Client: What is the starting design, and how does it sit? It is a 63-residue minibinder against a variable surface protein from Plasmodium vivax.

Target sequence: MNPWNTDVRVKCNLKSDKLYKMLCQIEQSLKYIREYITLFDVDIKMALDYLIYWFYGQLNEIGNNVNNINLFHNKVTNYMNDEFPELQDYLNKKYIKSYNIKVLQNKKKLYDFLNYYIYIKDMLSKGRNNQDYCNYIGYIFKLYKEIHDDYNSMNSGWYDDEIELFKTKFSDVDKEINLLEEKCLHINLNLIFDKNNKSIRLIEQEKSKEKVEKTFESIKTIPQV

Starting binder sequence: SRAPLRVFFYVLSLDDDRFAEFSSLSPDDKVSRFARDFFASNPGFSDETRRTITAAAREIFSR

Consultant: Every structure and outcome here comes from prediction, and none has been tested experimentally. The binder's first helix lays P4, L5, F8, F9 and L12 along a largely hydrophobic target surface that includes Y36, V42, M46, Y50, L51 and W54. Binder R2 hydrogen bonds to target Y111 and N115, and binder S13 to target W54.

In helix 2, binder D16 forms salt bridges with target R9 and K21, and binder F19 rests against target W4 through T6 and R9. A binder loop carrying G44 and F45 meets target Y116, Y119 and Y133, while the binder's C-terminal end covers target W4, L39 and F40. This design is the initial template, the best so far against which each variant is compared.

Client: What happens with F9D, S13Y and F61I together?

Consultant: Predicted affinity falls sharply, and the variant has no reliable placement on the target. In the template, F9 lies against target Y50, L51 and W54. Aspartate there would probably bury a charge, while tyrosine could disrupt S13's hydrogen bond. F61I also removes a ring from beside target W4, so the blame cannot be divided.

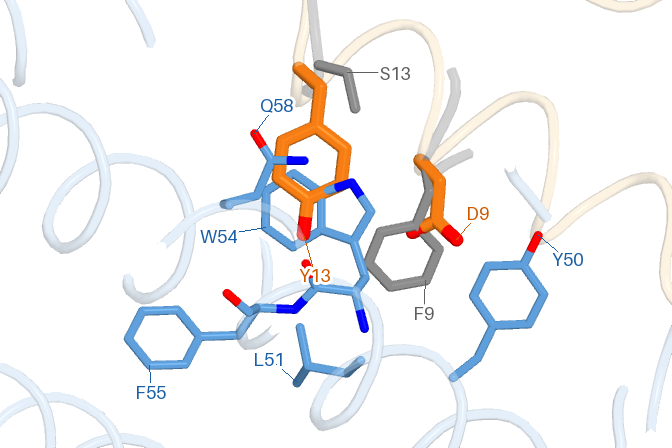
S13Y and F9D, laid onto the template's pose, near target Y50, L51 and W54, with old side chains gray, new ones orange and target residues blue. The close-ups each come from a single predicted structure, whose polar contacts are dashed; a bond that most other predictions lack is treated as absent in the text.

Client: How about L5H with L12I?

Consultant: The pair is predicted to be strongly deleterious, leaving the binding mode uncertain. L5 normally nestles among target V42, M46, A47 and Y50, a greasy setting that may suit polar histidine poorly. Isoleucine keeps position 12 hydrophobic, but branches nearer the backbone and might fit differently against target Q25 and W54.

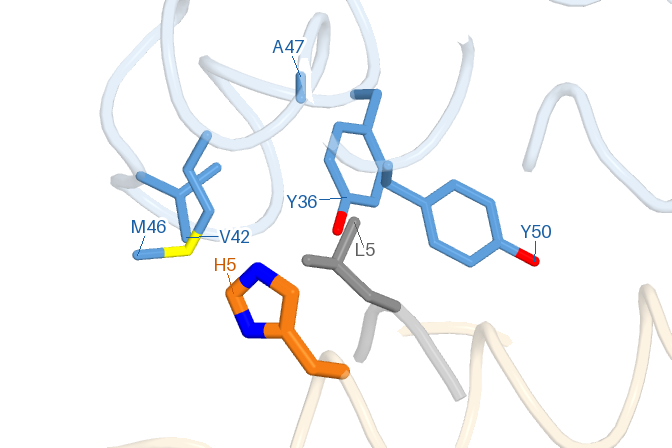
L5H beside target V42, M46, A47 and Y50.

Client: And F19W with S41T?

Consultant: That is predicted to be neutral, so the template stays. W19 keeps phenylalanine's contacts with target N5, T6 and R9, though not W4. T41 settles against target Q224, which serine only grazed, and binder I60 gains contact with target Y36. Position 19 appears to have room for a larger ring.

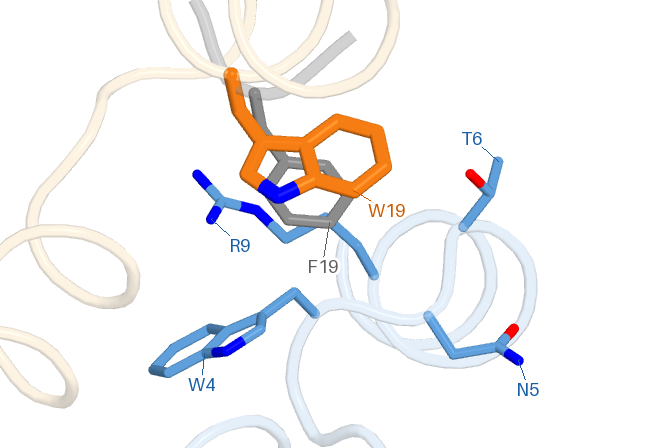
F19W with target W4, N5, T6 and R9.

Client: What do S13D and S46R do?

Consultant: They are far inferior by the score, with no dependable docking. S13D replaces the small hydroxyl bonded to target W54 with a carboxylate, which may be costly to pull out of water. S46 only brushes target D122 and M123, so its contacts say little about arginine there.

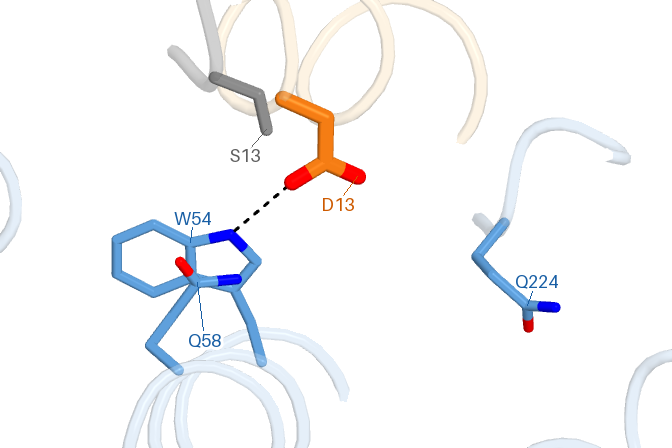
S13D near target W54 and Q58.

Client: Suppose the mutations are F9M and L12Y?

Consultant: Predicted affinity drops steeply, and no trustworthy complex emerges. Methionine is hydrophobic but lacks the flat ring that F9 sets against target Y50 and W54. Tyrosine may be too bulky for L12's place by target Q25 and W54. Either could be responsible.

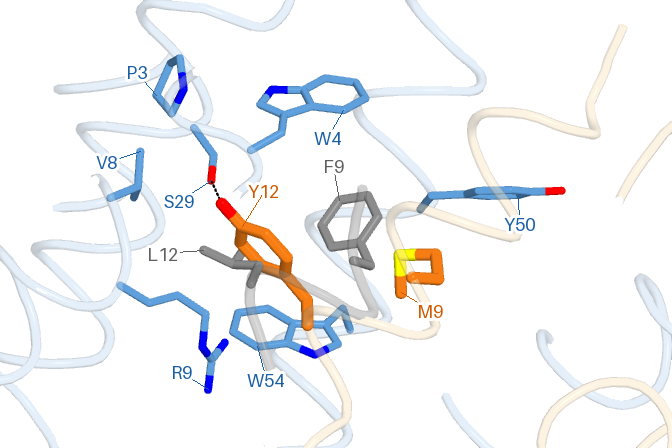
L12Y and F9M with target R9, S29, Y50 and W54.

Client: How does P4A with F9Q fare?

Consultant: It is predicted to be highly deleterious, and its position on the target is unresolved. P4's ring fits against target Y36, F40 and V42, and alanine offers less surface. Glutamine brings a polar amide to F9's hydrophobic site, so plausibly both mutations weaken the first helix's grip.

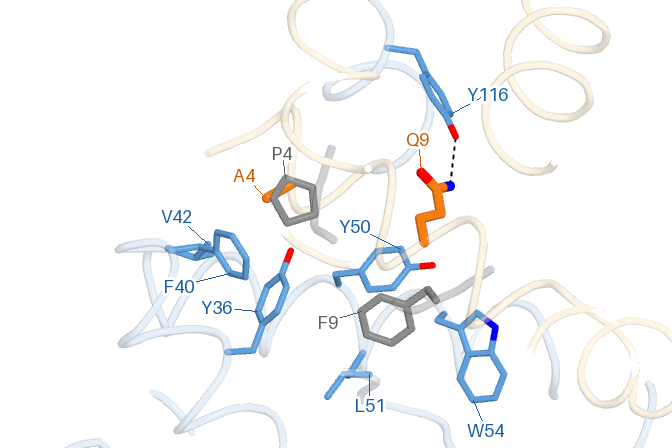
F9Q and P4A with target Y36, F40, Y50 and W54.

Client: What about V7F and D16E?

Consultant: By the score this variant is much inferior, and it lacks a convincing pose. V7 only skims target Y36, and a large ring might crowd its surroundings. Glutamate keeps the charge that D16 presents to target R9 and K21, but has a longer reach. The contacts do not settle the cause.

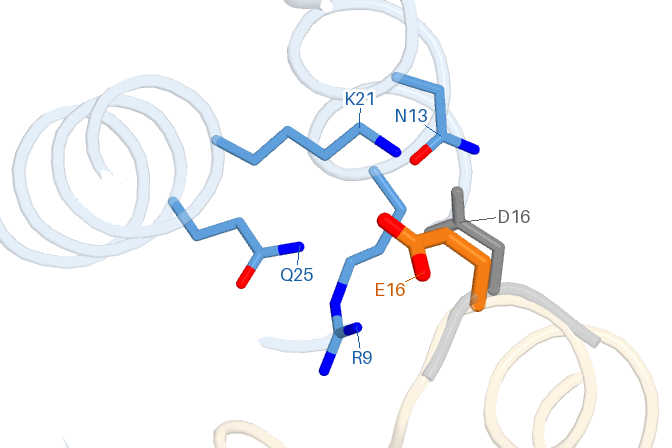
D16E near target R9, N13 and K21.

Client: And F9P with L12V?

Consultant: A large fall in affinity is predicted, with no well-defined complex. Proline removes F9's ring and the backbone amide hydrogen a helix needs, so it could distort helix 1. Valine is shorter than L12 and may not reach target W54 as well.

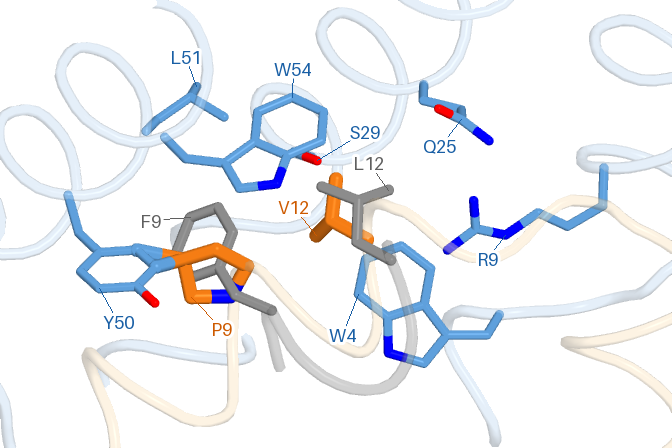
L12V and F9P with target Q25, Y50, L51 and W54.

Client: What if P4A is paired with S13D?

Consultant: Again the variant is predicted to be strongly deleterious, and it cannot be placed reliably. It alters both ends of helix 1's contact strip, by target Y36 and by target W54. Each mutation has now accompanied two large losses, which casts suspicion on both without isolating either.

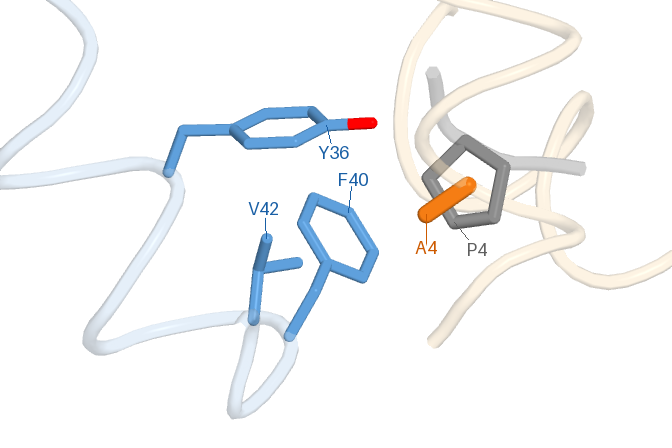
P4A beside target Y36, F40 and V42.

Client: What comes of V7M, D15R and D16S?

Consultant: Predicted affinity falls a long way, and the docking is uncertain. D15R puts a positive charge near target R9 while D16S removes a negative one, which could make that patch repulsive. V7M also enlarges a residue near target Y36, so this variant does not show that D16's salt bridges are essential.

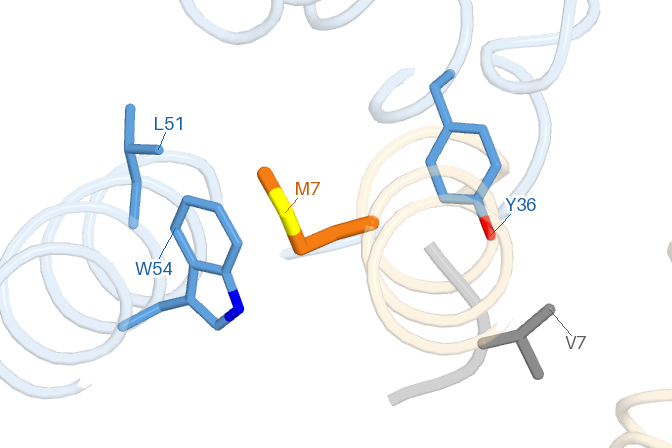
V7M, laid onto the template's pose, with target Y36, L51 and W54.

Client: How do F19L, P43E and F45L perform?

Consultant: They rank far inferior by the score, without a credible bound arrangement. Two rings disappear, F19 from beside target W4 and R9, and F45 from against target Y116 and Y119. Leucine may not reproduce their broad contact. P43 has little contact with the target, but replacing it could loosen its loop.

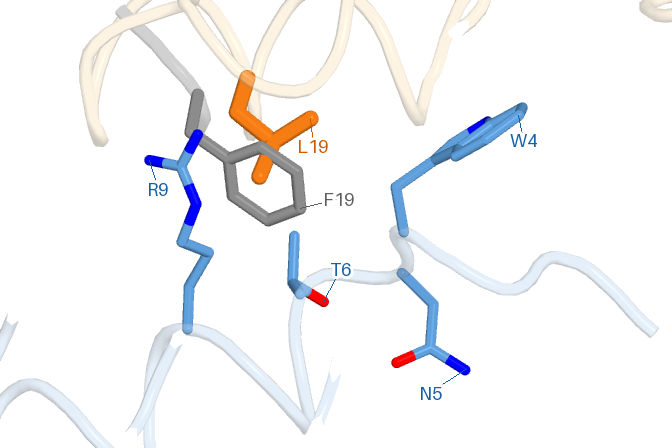
F19L with target W4, N5, T6 and R9.

Client: What about F8R, S13E and F61E?

Consultant: The combination is predicted to be severely deleterious, and no pose can be trusted. In the template, F8 touches target P3 and Y36, S13 bonds to target W54, and F61 leans on target W4. Putting charges beside all these rings probably costs more in lost hydration than it returns.

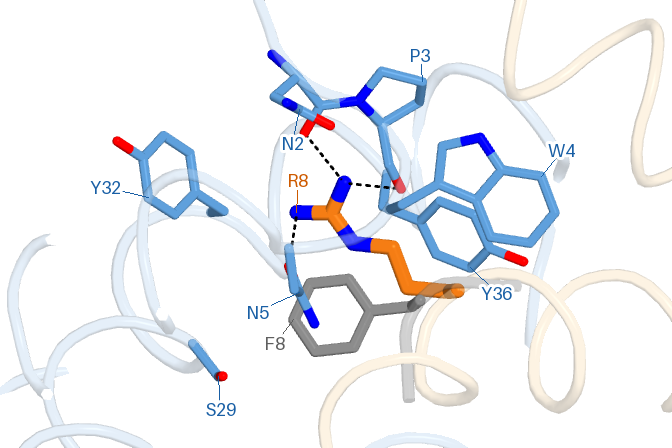
F8R near target P3, W4, Y32 and Y36.

Client: And L14Y, F45M and R63L?

Consultant: Predicted affinity is much lower, with the binding mode left unclear. L14 bonds to target R9 through its backbone, which tyrosine could in principle still do. F45M takes a ring away from target Y116 and Y119, and R63L changes the residue over target L39 and F40. Losing the ring is a plausible cause, but is not isolated.

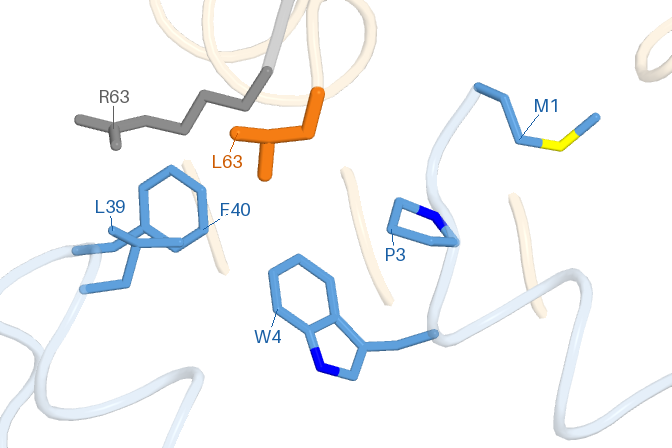
R63L with target W4, L39 and F40.

Client: What does I60T with R63L give?

Consultant: It is predicted to be beneficial and becomes the template. I60 lay against target W4 and F40, whereas T60 keeps W4 and both touches and hydrogen bonds to target Y36. Threonine seems suited to this spot, offering a methyl for the rings and a hydroxyl for the tyrosine. L63 keeps target L39 but loses F40, and binder F9 gains target I33. The credit is shared, though R63L is evidently tolerable here.

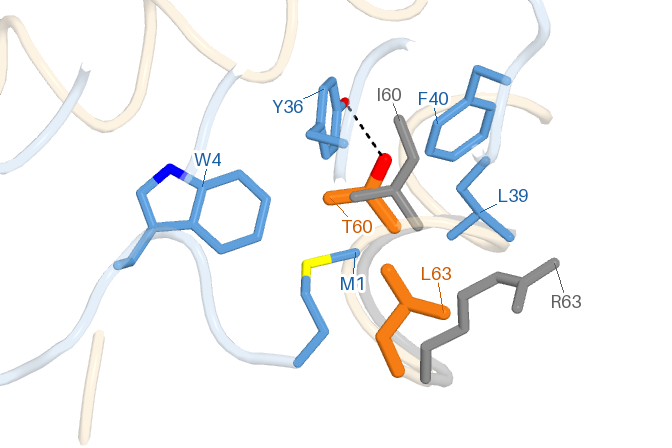
I60T and R63L with target W4, Y36, L39 and F40.

Client: From there, what do D16G and E59R do?

Consultant: Predicted affinity rises, and both are carried into the template. Glycine gives up the salt bridges to target R9 and K21 and a hydrogen bond to target N13, retaining only faint contact. R59 touches target F40 as glutamate did, and adds a hydrogen bond to the backbone of target L39. That bond may explain the gain. D16's salt bridges appear dispensable here, so the earlier losses involving position 16 may owe more to the accompanying mutations.

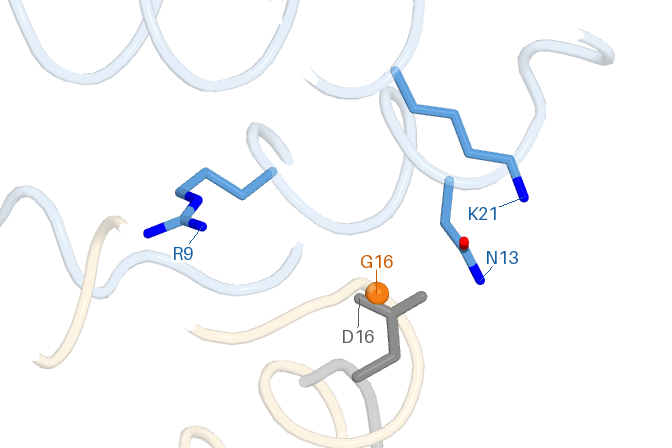
D16G near target R9, N13 and K21.

Client: How about E48D, T52E and A56V?

Consultant: This variant is superior by the score and takes over as template. A56 only grazed target F40, while the larger valine sits firmly against it. Positions 48 and 52 make no lasting target contact before or after, and binder G44 loses its backbone bond to target Y133. Added hydrophobic contact is the likeliest explanation, although the other two mutations could act through the binder's fold.

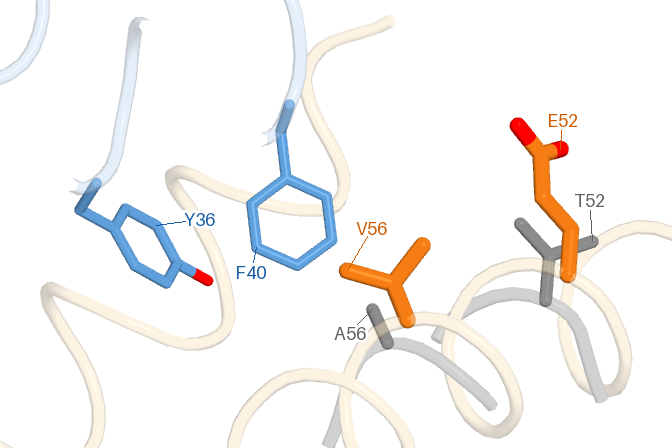
A56V and T52E with target Y36 and F40.

Client: What happens with R6D and G44L?

Consultant: They are predicted to be strongly deleterious, so the template is unchanged. The binder shifts, and D6 meets target Y50 and hydrogen bonds to target Y116, where arginine made only glancing contacts. However, L44 loses glycine's backbone bond to Y116 and finds no steady partner. Binder R2 also loses its bond to target Y111, and binder S41 its hold on target Q224. The loop may need glycine's small size or flexibility, though R6D could also drive the shift.

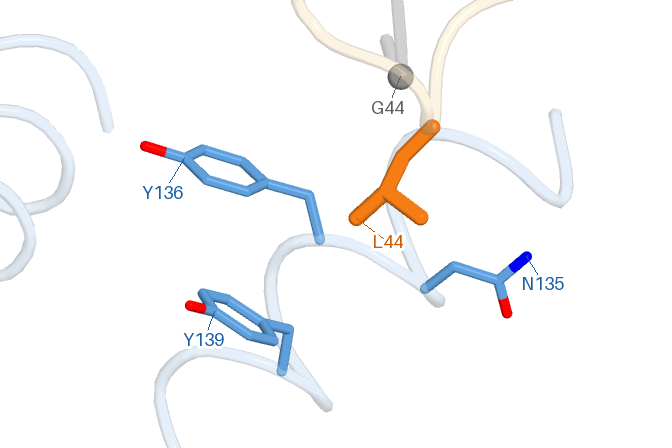
G44L, with the old binder laid onto the new pose, near target N135, Y136 and Y139.

Client: And S41A with R58Q?

Consultant: Predicted affinity is about the same, and neither mutation is kept. A41 preserves serine's contact and backbone-to-backbone hydrogen bond with target Q224, which needs no hydroxyl. Position 58 stays clear of the target either way. Binder R2's bond to target Y111 is lost, with no evident net cost.

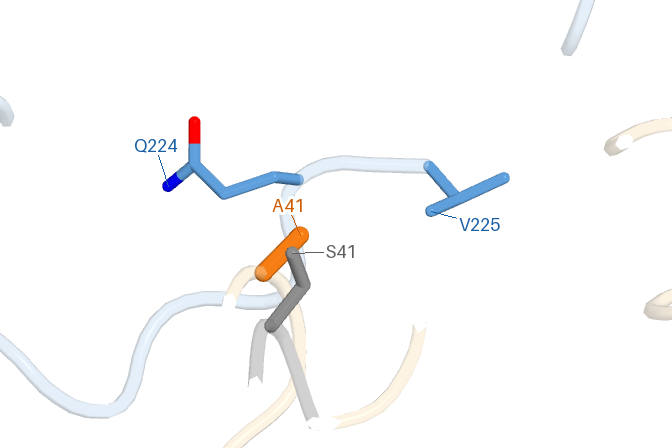
S41A beside target Q224 and V225.

Client: Which design is best overall?

Consultant: The one carrying D16G, E48D, T52E, A56V, E59R, I60T and R63L. It is far superior to the start by the score, and its interface is predicted with confidence.

Final binder sequence: SRAPLRVFFYVLSLDGDRFAEFSSLSPDDKVSRFARDFFASNPGFSDDTRREITAVARRTFSL

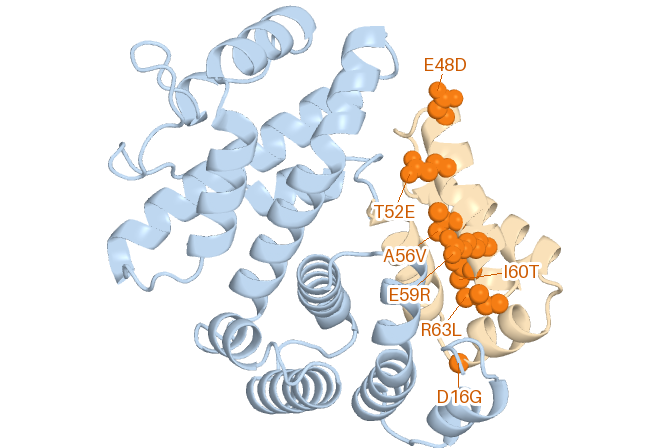
The final complex, with the target pale blue, the binder pale orange and side chains that differ from the start as orange spheres.

Client: So what does this target want from a binder?

Consultant: The predictions favor keeping helix 1's hydrophobic face: P4 by target Y36, L5 by target M46 and Y50, rings at 8 and 9, and L12 and the small, polar S13 by target W54. Every variant altering these fares much worse, although none changes just one residue. The best design also keeps R2 bonded to target N115 and Y111, aromatics at 19, 45 and 61, and G44 bonded to target Y116.

The predicted gains all involve helix 4, against target W4, Y36, L39 and F40. They favor a modest hydrophobic side chain at 56, a long hydrogen-bond donor at 59 and a small hydroxyl-bearing one at 60, with leucine acceptable at 63. Position 41 accepts serine, threonine or alanine, and 16 need not be acidic. The predictions argue against charges beside the target's aromatic rings, proline in the middle of helix 1, replacing the interface phenylalanines with aliphatic side chains, and probably bulk at 44.